The target is a GST C-terminal domain-containing protein from Streptophytina, possibly a single domain of it.

Target sequence: MLIHDFNDLASEDSPDLAPAALQKQIDEINGWVTPDINSGVYRCGFATSQDIYNEACTKLYAALDRVEKILAKQRFLVGNTFTEADIRLFVSLIRFDEVYVVLYKTNKKLLREYLNILGYMKDVYQIPKMALAVDMYHIKKFYFMSQLSLNPHGIIPLGTEINYSGPHDRATRFR

Starting minibinder sequence: MSFFELVYDILIDPDADNARFQVAYFKKVRGMSDEEAIRQLRYELEQGAGDHQEDIEEIIRKVQ

Co-folded model of the target and the binder:
Amino acid sequence: MLIHDFNDLASEDSPDLAPAALQKQIDEINGWVTPDINSGVYRCGFATSQDIYNEACTKLYAALDRVEKILAKQRFLVGNTFTEADIRLFVSLIRFDEVYVVLYKTNKKLLREYLNILGYMKDVYQIPKMALAVDMYHIKKFYFMSQLSLNPHGIIPLGTEINYSGPHDRATRFR
Amino acid sequence: MSFFELVYDILIDPDADNARFQVAYFKKVRGMSDEEAIRQLRYELEQGAGDHQEDIEEIIRKVQ
């Protein structure tokens, strides 16, 4: 998925994704999510030794476990307010089970095995226009055909077509 | 910063970060020079995202 598909979200009622009152909390969340999750999957996939991979994968899942605990107690990463911290995390979560597990060997646990992360992925996916910004065909084509060192024949896995449009209870659970 | 600029940065930053890992791989594992690694990166990005040249150029700009 590339940036131009996100224009519909940007052109409608644009929420304040970085409220000044929440900036410190957003920065704290991004401070570990960015290195341990967003970049952590690449560190797993491009690891050139078992020790590097083991360390990266361990840190990645420690961070995912931390996310799971946060999402058990509040709707989003910063309380019950949707912020840019949620978008940063979501871009990695939406790719995880279909792309990262296969391409980067992040297979310790599937994200759909996390109760609160799975519900959160459905919650964010169902924010108006967000589903239009997720194009799994182009996401998979980009990842599997643009990284020939990891996938030299450009083969795109069939995958399981995960349904993020299904029901969740997070809007009512975290009023 | 505008809403569109913030969302664009959030979406493009992971792709640029991924590309930095690819460049490091080309240089350290395949022995490429900086110039060779950028040429290889562009070639490979075009295989999967050739219809999105503006994003490819932004990724390459951020890697350099």

All structures and binding outcomes here are computed, and none rests on a measured affinity.

## Step 1: positions 8 and 21

The binder's first helix takes Y8->L and F21->H. Y8 rests against target I3, and F21 against target Y42, R43 and F46. The variant is expected to be a weaker binder, so the starting design remains the incumbent. L8 finds no lasting contact, while H21 keeps the same neighbours. Either the lost tyrosine packing or a more polar ring in a largely aromatic site could be responsible.

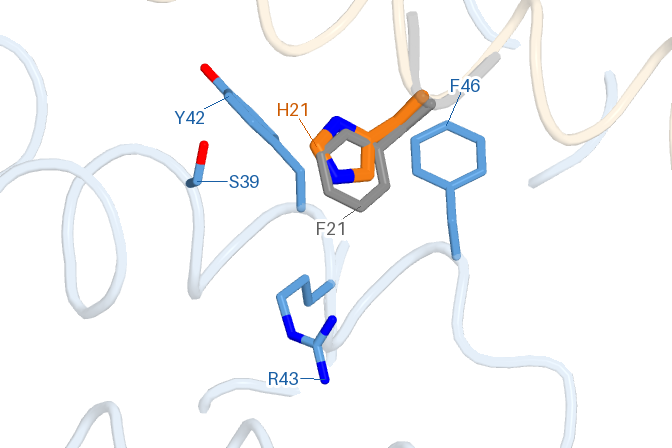
F21->H beside target Y42, R43 and F46, with the old side chain gray, the new one orange and target residues blue. Throughout, dashed lines are the polar contacts of just the one model drawn; only those that persist from model to model count as bonds in the text.

## Step 2: positions 22 and 44

Q22->M replaces a first-helix residue touching target F46 and Q147. E44->K, in the second helix, replaces one that hydrogen-bonds with target S146 and the L148 backbone. The pair is predicted to destabilize the complex severely and is dropped. No reliable binding pose emerges. A plausible cause is that lysine's side chain cannot accept hydrogen bonds as glutamate's does, though methionine also removes a polar group.

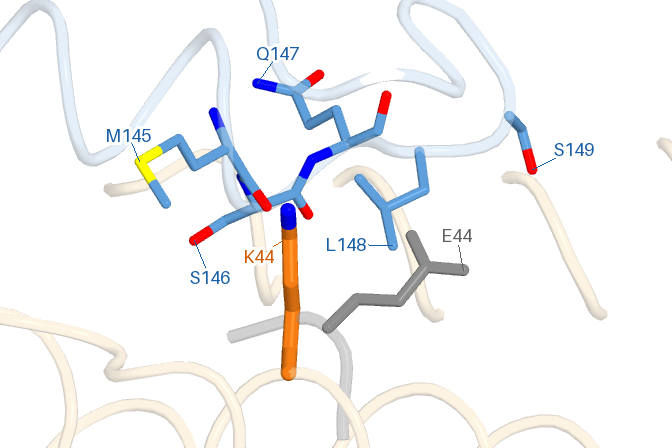
E44->K laid onto the earlier pose, near target S146, Q147 and L148.

## Step 3: positions 6 and 45

The replacements are L6->F and L45->I. Binder L6 grazes target L17, A18 and E84; L45 lies on target F142, its backbone bonded to target S146. Predicted binding is much weaker, and the incumbent stands. The new phenylalanine reaches target L17 and I87, and I45 keeps leucine's contacts, but binder Y8 and I10 lose some packing. The contacts do not explain so large a drop.

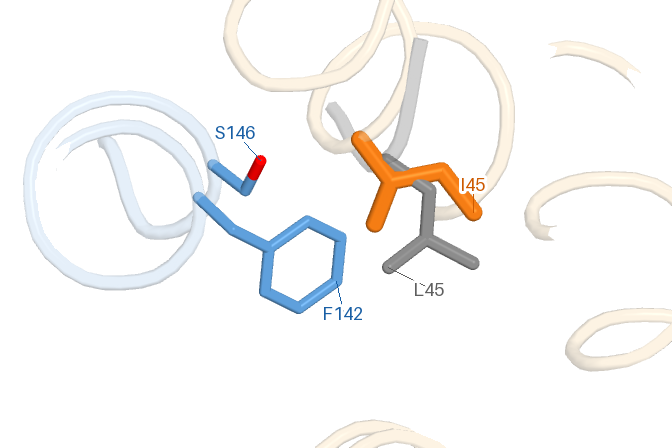
L45->I with target F142 and S146.

## Step 4: positions 6 and 7

L6->I comes with V7->A, changing the lightly engaged binder L6 and its neighbour, which leans on target F6. This design is predicted to bind more weakly and is set aside. I6 meets target L17 and E84, and A7 still touches target F6. Alanine may bury too little surface, or β-branched isoleucine may suit the helix less well.

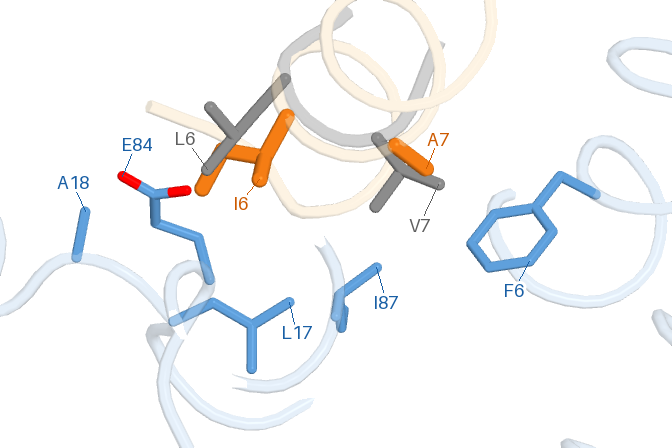
L6->I and V7->A among target F6, L17, E84 and I87.

## Step 5: positions 17 and 44

D17->E lengthens a first-helix side chain that hydrogen-bonds to target S39 and lies against Y42. E44->V changes the binder's link to target S146 and L148. A weaker binder is expected, leaving the incumbent in place. E17 preserves its interactions, whereas V44 only packs, and the backbone bond from binder L45 to target S146 disappears too. Losing this polar network is the likelier cause.

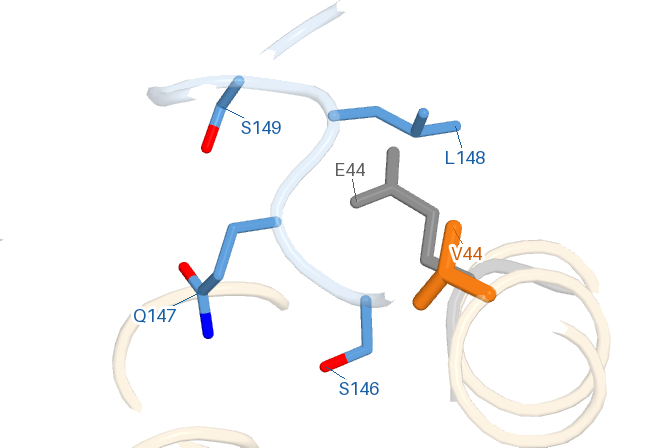
E44->V beside target S146, Q147 and L148.

## Step 6: positions 15 and 30

D15->E and R30->H both fall in the first helix, where D15 touches target F142 and R30 only brushes target S149. The variant is predicted to bind more tightly and becomes the incumbent. E15 forms a salt bridge with target R95 and a hydrogen bond with target Y143, while H30 stays peripheral. Binder Y25 and K28 also engage target T48. Glutamate's extra reach probably helps, although it is not tested alone.

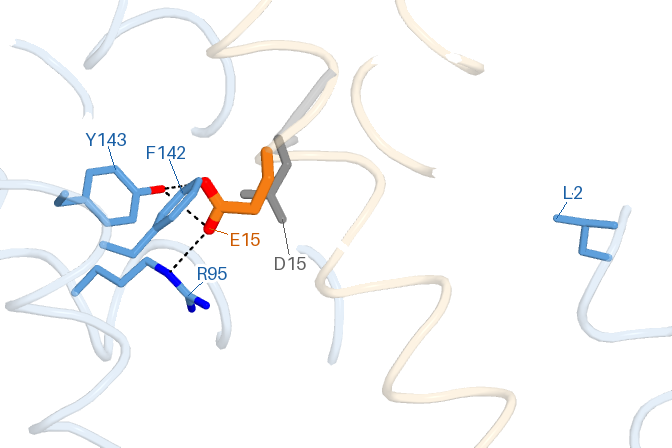
D15->E with target R95, F142 and Y143.

## Step 7: positions 11 and 52

L11->T alters the first helix where it meets target V91, and H52->R alters a loop residue just within reach of target H138. The complex is predicted to be strongly destabilized, and neither replacement is kept. The binder adopts another pose, with the T11 backbone bonded to target R95 and R52 against target F46. That shift obscures each replacement's role.

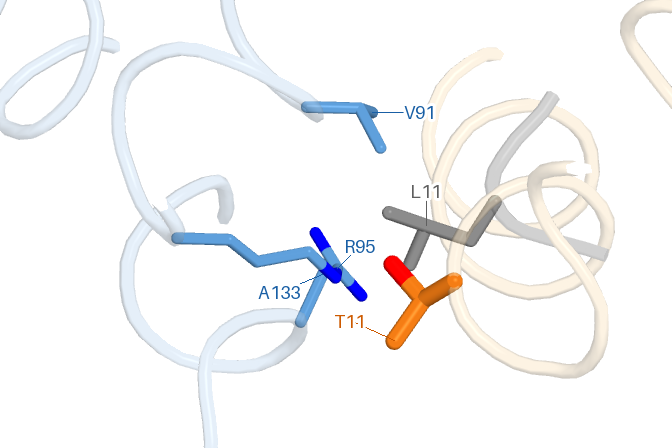
L11->T near target V91, R95 and A133.

## Step 8: positions 2 and 48

S2->M changes a binder residue with no regular target partner. G48->Y changes a second-helix glycine whose backbone bonds to target S146. The result is expected to be a far weaker binder and is discarded. It has no dependable pose. Glycine probably lets this helix approach the target closely, leaving no room for a tyrosine ring.

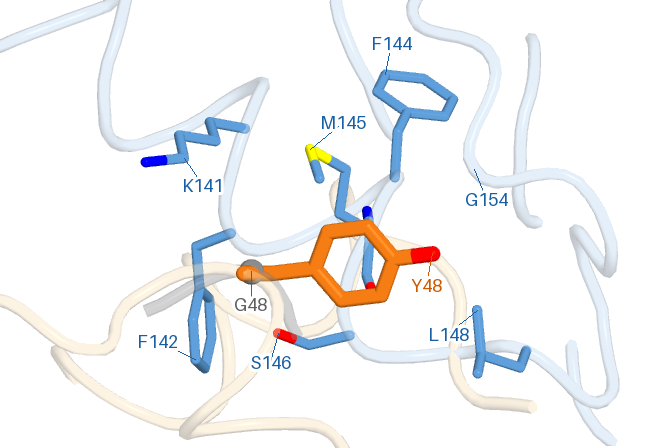
G48->Y laid onto the earlier pose, near target F142, M145 and S146.

## Step 9: positions 6 and 44

L6->V shortens a binder side chain now resting on target L17, and E44->H replaces the glutamate bonded to target S146 and L148. Binding is predicted to weaken, so the incumbent holds. V6 scarcely reaches target L17. H44 retains the bond to the L148 backbone, but binder positions 44 and 45 both lose their bonds to target S146. Either site could contribute.

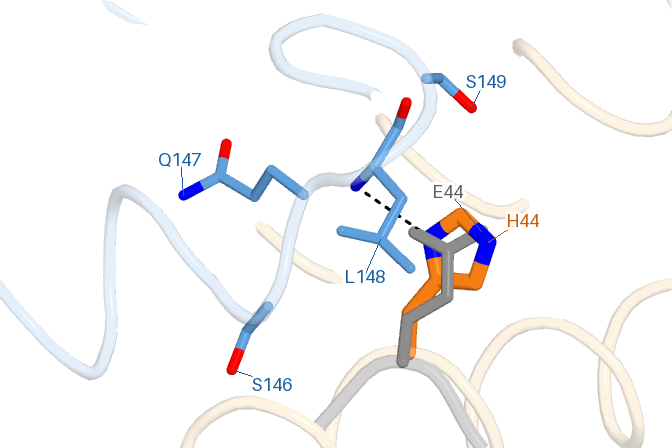
E44->H beside target S146, Q147 and L148.

## Step 10: positions 5 and 44

E5->R, at a binder position without steady contact, accompanies E44->K at the link to target S146 and L148. The pair is predicted to bind much more weakly and is dropped. R5 remains unengaged. K44 merely packs against target L148, and binder L45 and G48 lose their backbone bonds to target S146. Together with the other replacements at 44, this suggests that glutamate holds the second helix in position.

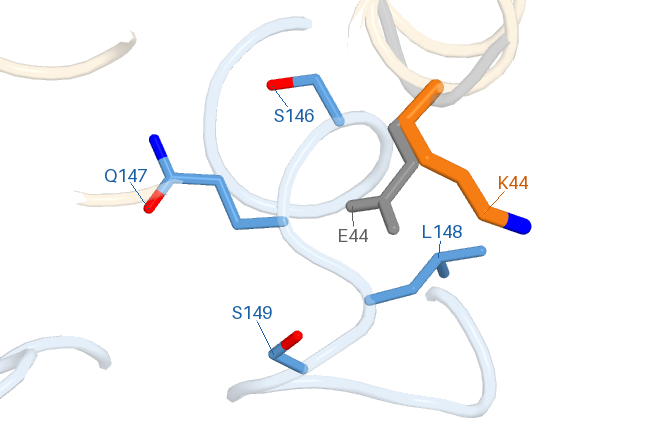
E44->K with target S146, Q147 and L148.

## Step 11: positions 15 and 26

E15->D shortens the binder's partner for target R95 and Y143, while F26->V replaces a first-helix ring that skims target S149. A large destabilization is predicted, and the incumbent stays. No convincing pose is found. Aspartate was compatible with a pose in the starting design, so suspicion falls on F26->V, perhaps through the binder's own packing.

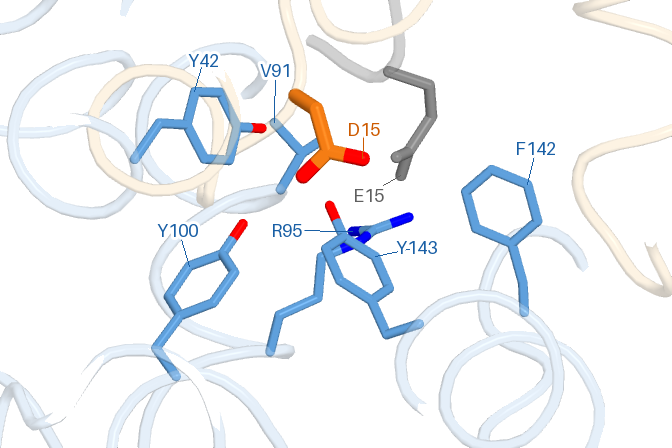
E15->D laid onto the earlier pose, near target R95, F142 and Y143.

## Step 12: positions 11 and 45

L11->R and L45->K put positive charges where binder leucines touch target V91 and F142, respectively. Predicted binding is essentially unchanged, and the variant is not adopted. K45 keeps both the F142 packing, presumably through its hydrocarbon stem, and the backbone bond to target S146. R11 sits near the like charge of target R95, with no evident net penalty.

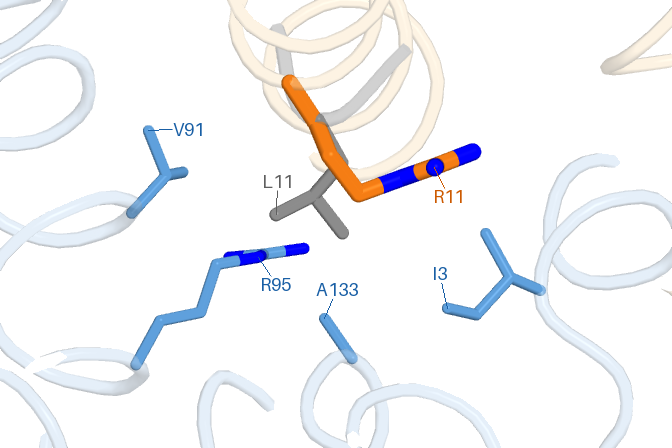
L11->R near target V91 and R95.

## Step 13: positions 11 and 14

L11->T is now paired with P14->L. Binder L11 contacts target V91, and the P14 backbone bonds to target Y42. This design is expected to be a much stronger binder and becomes the incumbent. L14 keeps that bond and adds packing against target N38 and V91, from which T11 largely withdraws. Binder F3 gains target M130, and binder F4 gains target F6 and A133. Leucine probably fills the site better than proline and may regularize the helix, but the gain belongs to the pair.

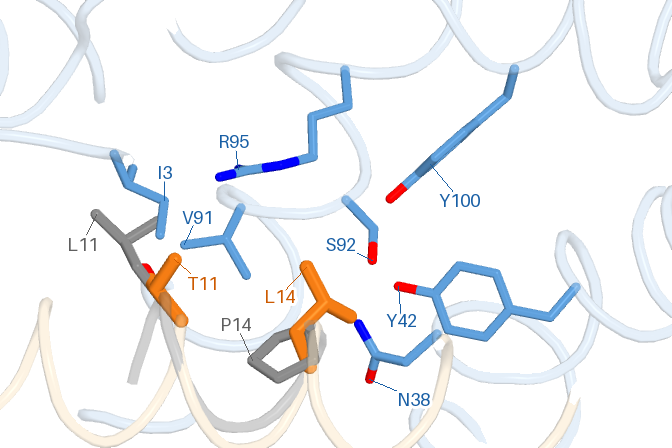
P14->L and L11->T with target N38, Y42, V91 and R95.

## Step 14: positions 4 and 8

The replacements are F4->L and Y8->R. Binder F4 nestles among target F6, L9, K129, L132 and A133, and Y8 touches target F6. No appreciable change in binding is predicted, so the incumbent remains. L4 keeps target L9, K129 and L132, while R8 has no stable partner. New packing by binder F3, V7 and T11 may offset the losses.

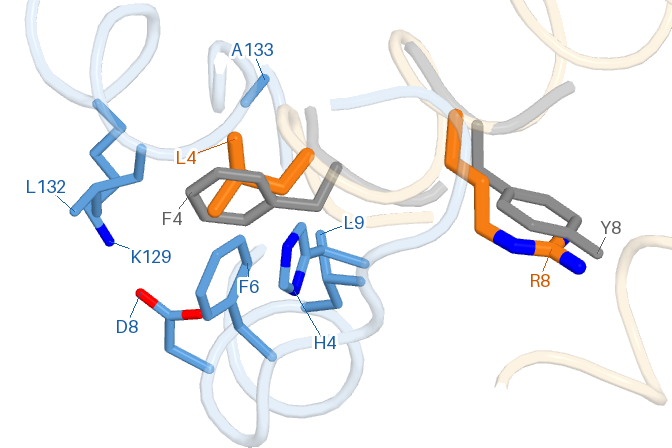
F4->L and Y8->R near target F6, L9, K129 and L132.

## Step 15: positions 28 and 29

K28->H and V29->I sit late in the first helix, where K28 hydrogen-bonds to target T48 and V29 grazes it. The variant is expected to bind about as well and is not kept. H28 lets go of T48 while I29 packs against it, suggesting either an even trade or an undemanding edge of the interface.

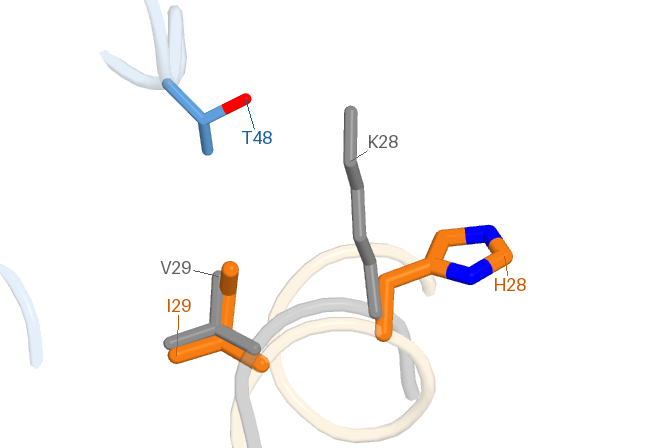
K28->H and V29->I beside target T48.

## Step 16: positions 11 and 15

T11->L and E15->D restore starting residues. Binder T11 is marginally in touch with target V91 and R95, while E15 bonds to target R95 and Y143. Predicted stability stays level, as does the choice of incumbent. L11 packs on target L2 and V91, and D15 retains only target F142. With binder L14 present, neither threonine nor the salt bridge appears essential, which points to L14 as the main contributor in step 13.

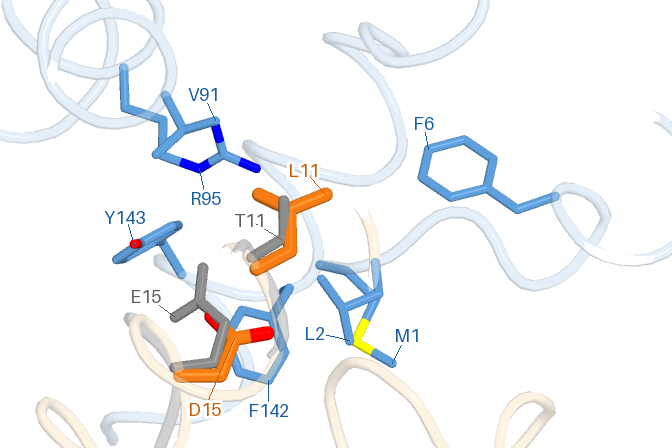
T11->L and E15->D with target L2, V91, R95 and F142.

## Step 17: positions 1 and 28

M1->L changes the binder's first residue, which brushes target S14, and K28->G removes the side chain bonded to target T48. The modelled complex is about as stable, and the incumbent is retained. L1 remains marginal and G28 has no lasting contact, so the T48 bond seems dispensable.

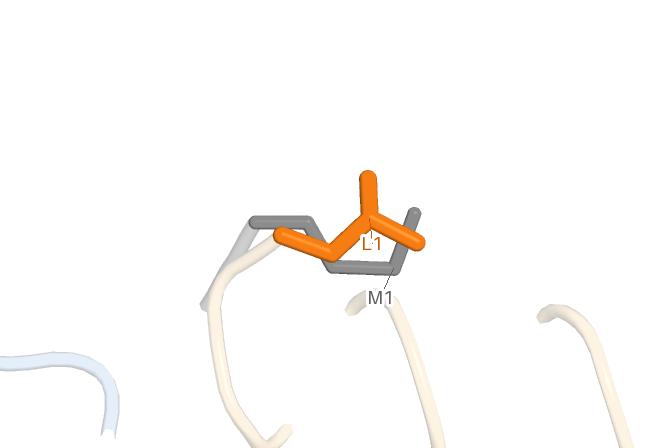
M1->L, with no target residue close enough to be drawn.

## Step 18: positions 14 and 28

L14->F enlarges the binder residue lying on target N38 and V91, and K28->E reverses the charge beside target T48. Binding is predicted to be much the same, so neither is carried forward. F14 keeps leucine's contacts and adds target R88, while binder I10 loses target E84. E28 still bonds to T48, whose hydroxyl can pair with either charge. Position 14 apparently accommodates a ring too.

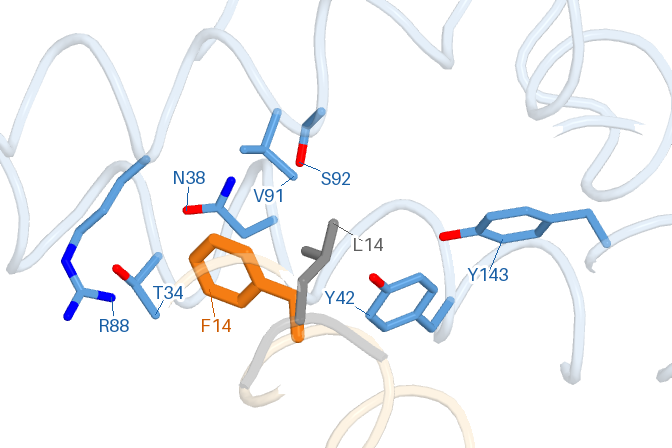
L14->F among target N38, Y42, R88 and V91.

## Step 19: positions 4 and 52

F4->L revisits the patch around target L9 and L132, and H52->L replaces a binder loop residue that skims target L2 and H138. Neither tighter nor weaker binding is predicted, and the incumbent stands. L4 again holds target L9, K129 and L132, and L52 touches target M1. Leucine seems sufficient at position 4, perhaps helped by added packing from binder F3 and V7.

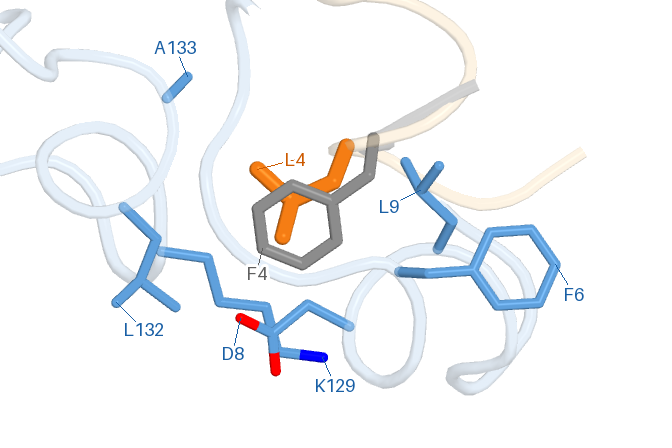
F4->L with target L9, K129, L132 and A133.

## The resulting design

The best design is that of step 13, carrying L11->T, P14->L, D15->E and R30->H. It has a confidently modelled interface and is predicted to bind much more tightly than the starting design.

Final sequence: MSFFELVYDITIDLEADNARFQVAYFKKVHGMSDEEAIRQLRYELEQGAGDHQEDIEEIIRKVQ

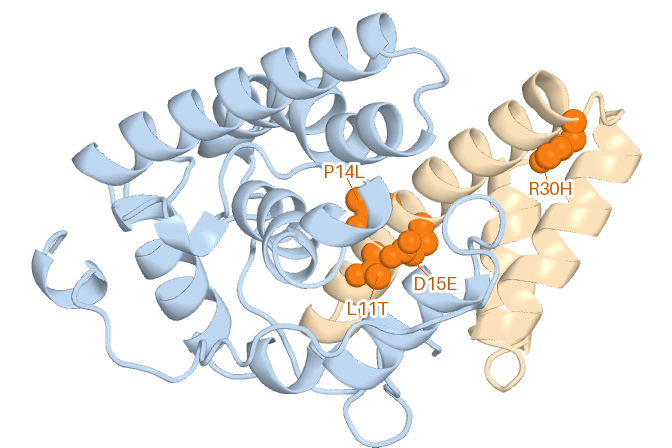
The final complex, with the target pale blue, the binder pale orange and side chains that differ from the start as orange spheres.

## What the target wants

The predictions favor a long first helix with a hydrophobic face. Binder F3, F4, L6, V7 and I10 cover the region around target L17, I87 and K129 to A133. Leucine serves at 4, but every variant replacing L6 fares worse. Position 14 appears to want a sizeable hydrophobe, leucine or phenylalanine, against target N38 and V91. Farther along, binder F21 and Y25 lie on target F46, while D17 hydrogen-bonds to target S39 and N18 to target Y104 and Q147. Glutamate at 15 reaches target R95 and Y143, though it looks optional in a design with L14 and L11.

On the second helix, the predictions favor E44, a long side chain without β-branching at 45, and G48, preserving the hydrogen bonds to target S146 and L148. They disfavor replacing E44, especially with lysine, and adding bulk at 48. F26->V and H52->R also warrant caution, as each accompanies a lost or altered pose. Binder positions 1, 11, 28 and 29 look more permissive, although every replacement here is tested as part of a pair.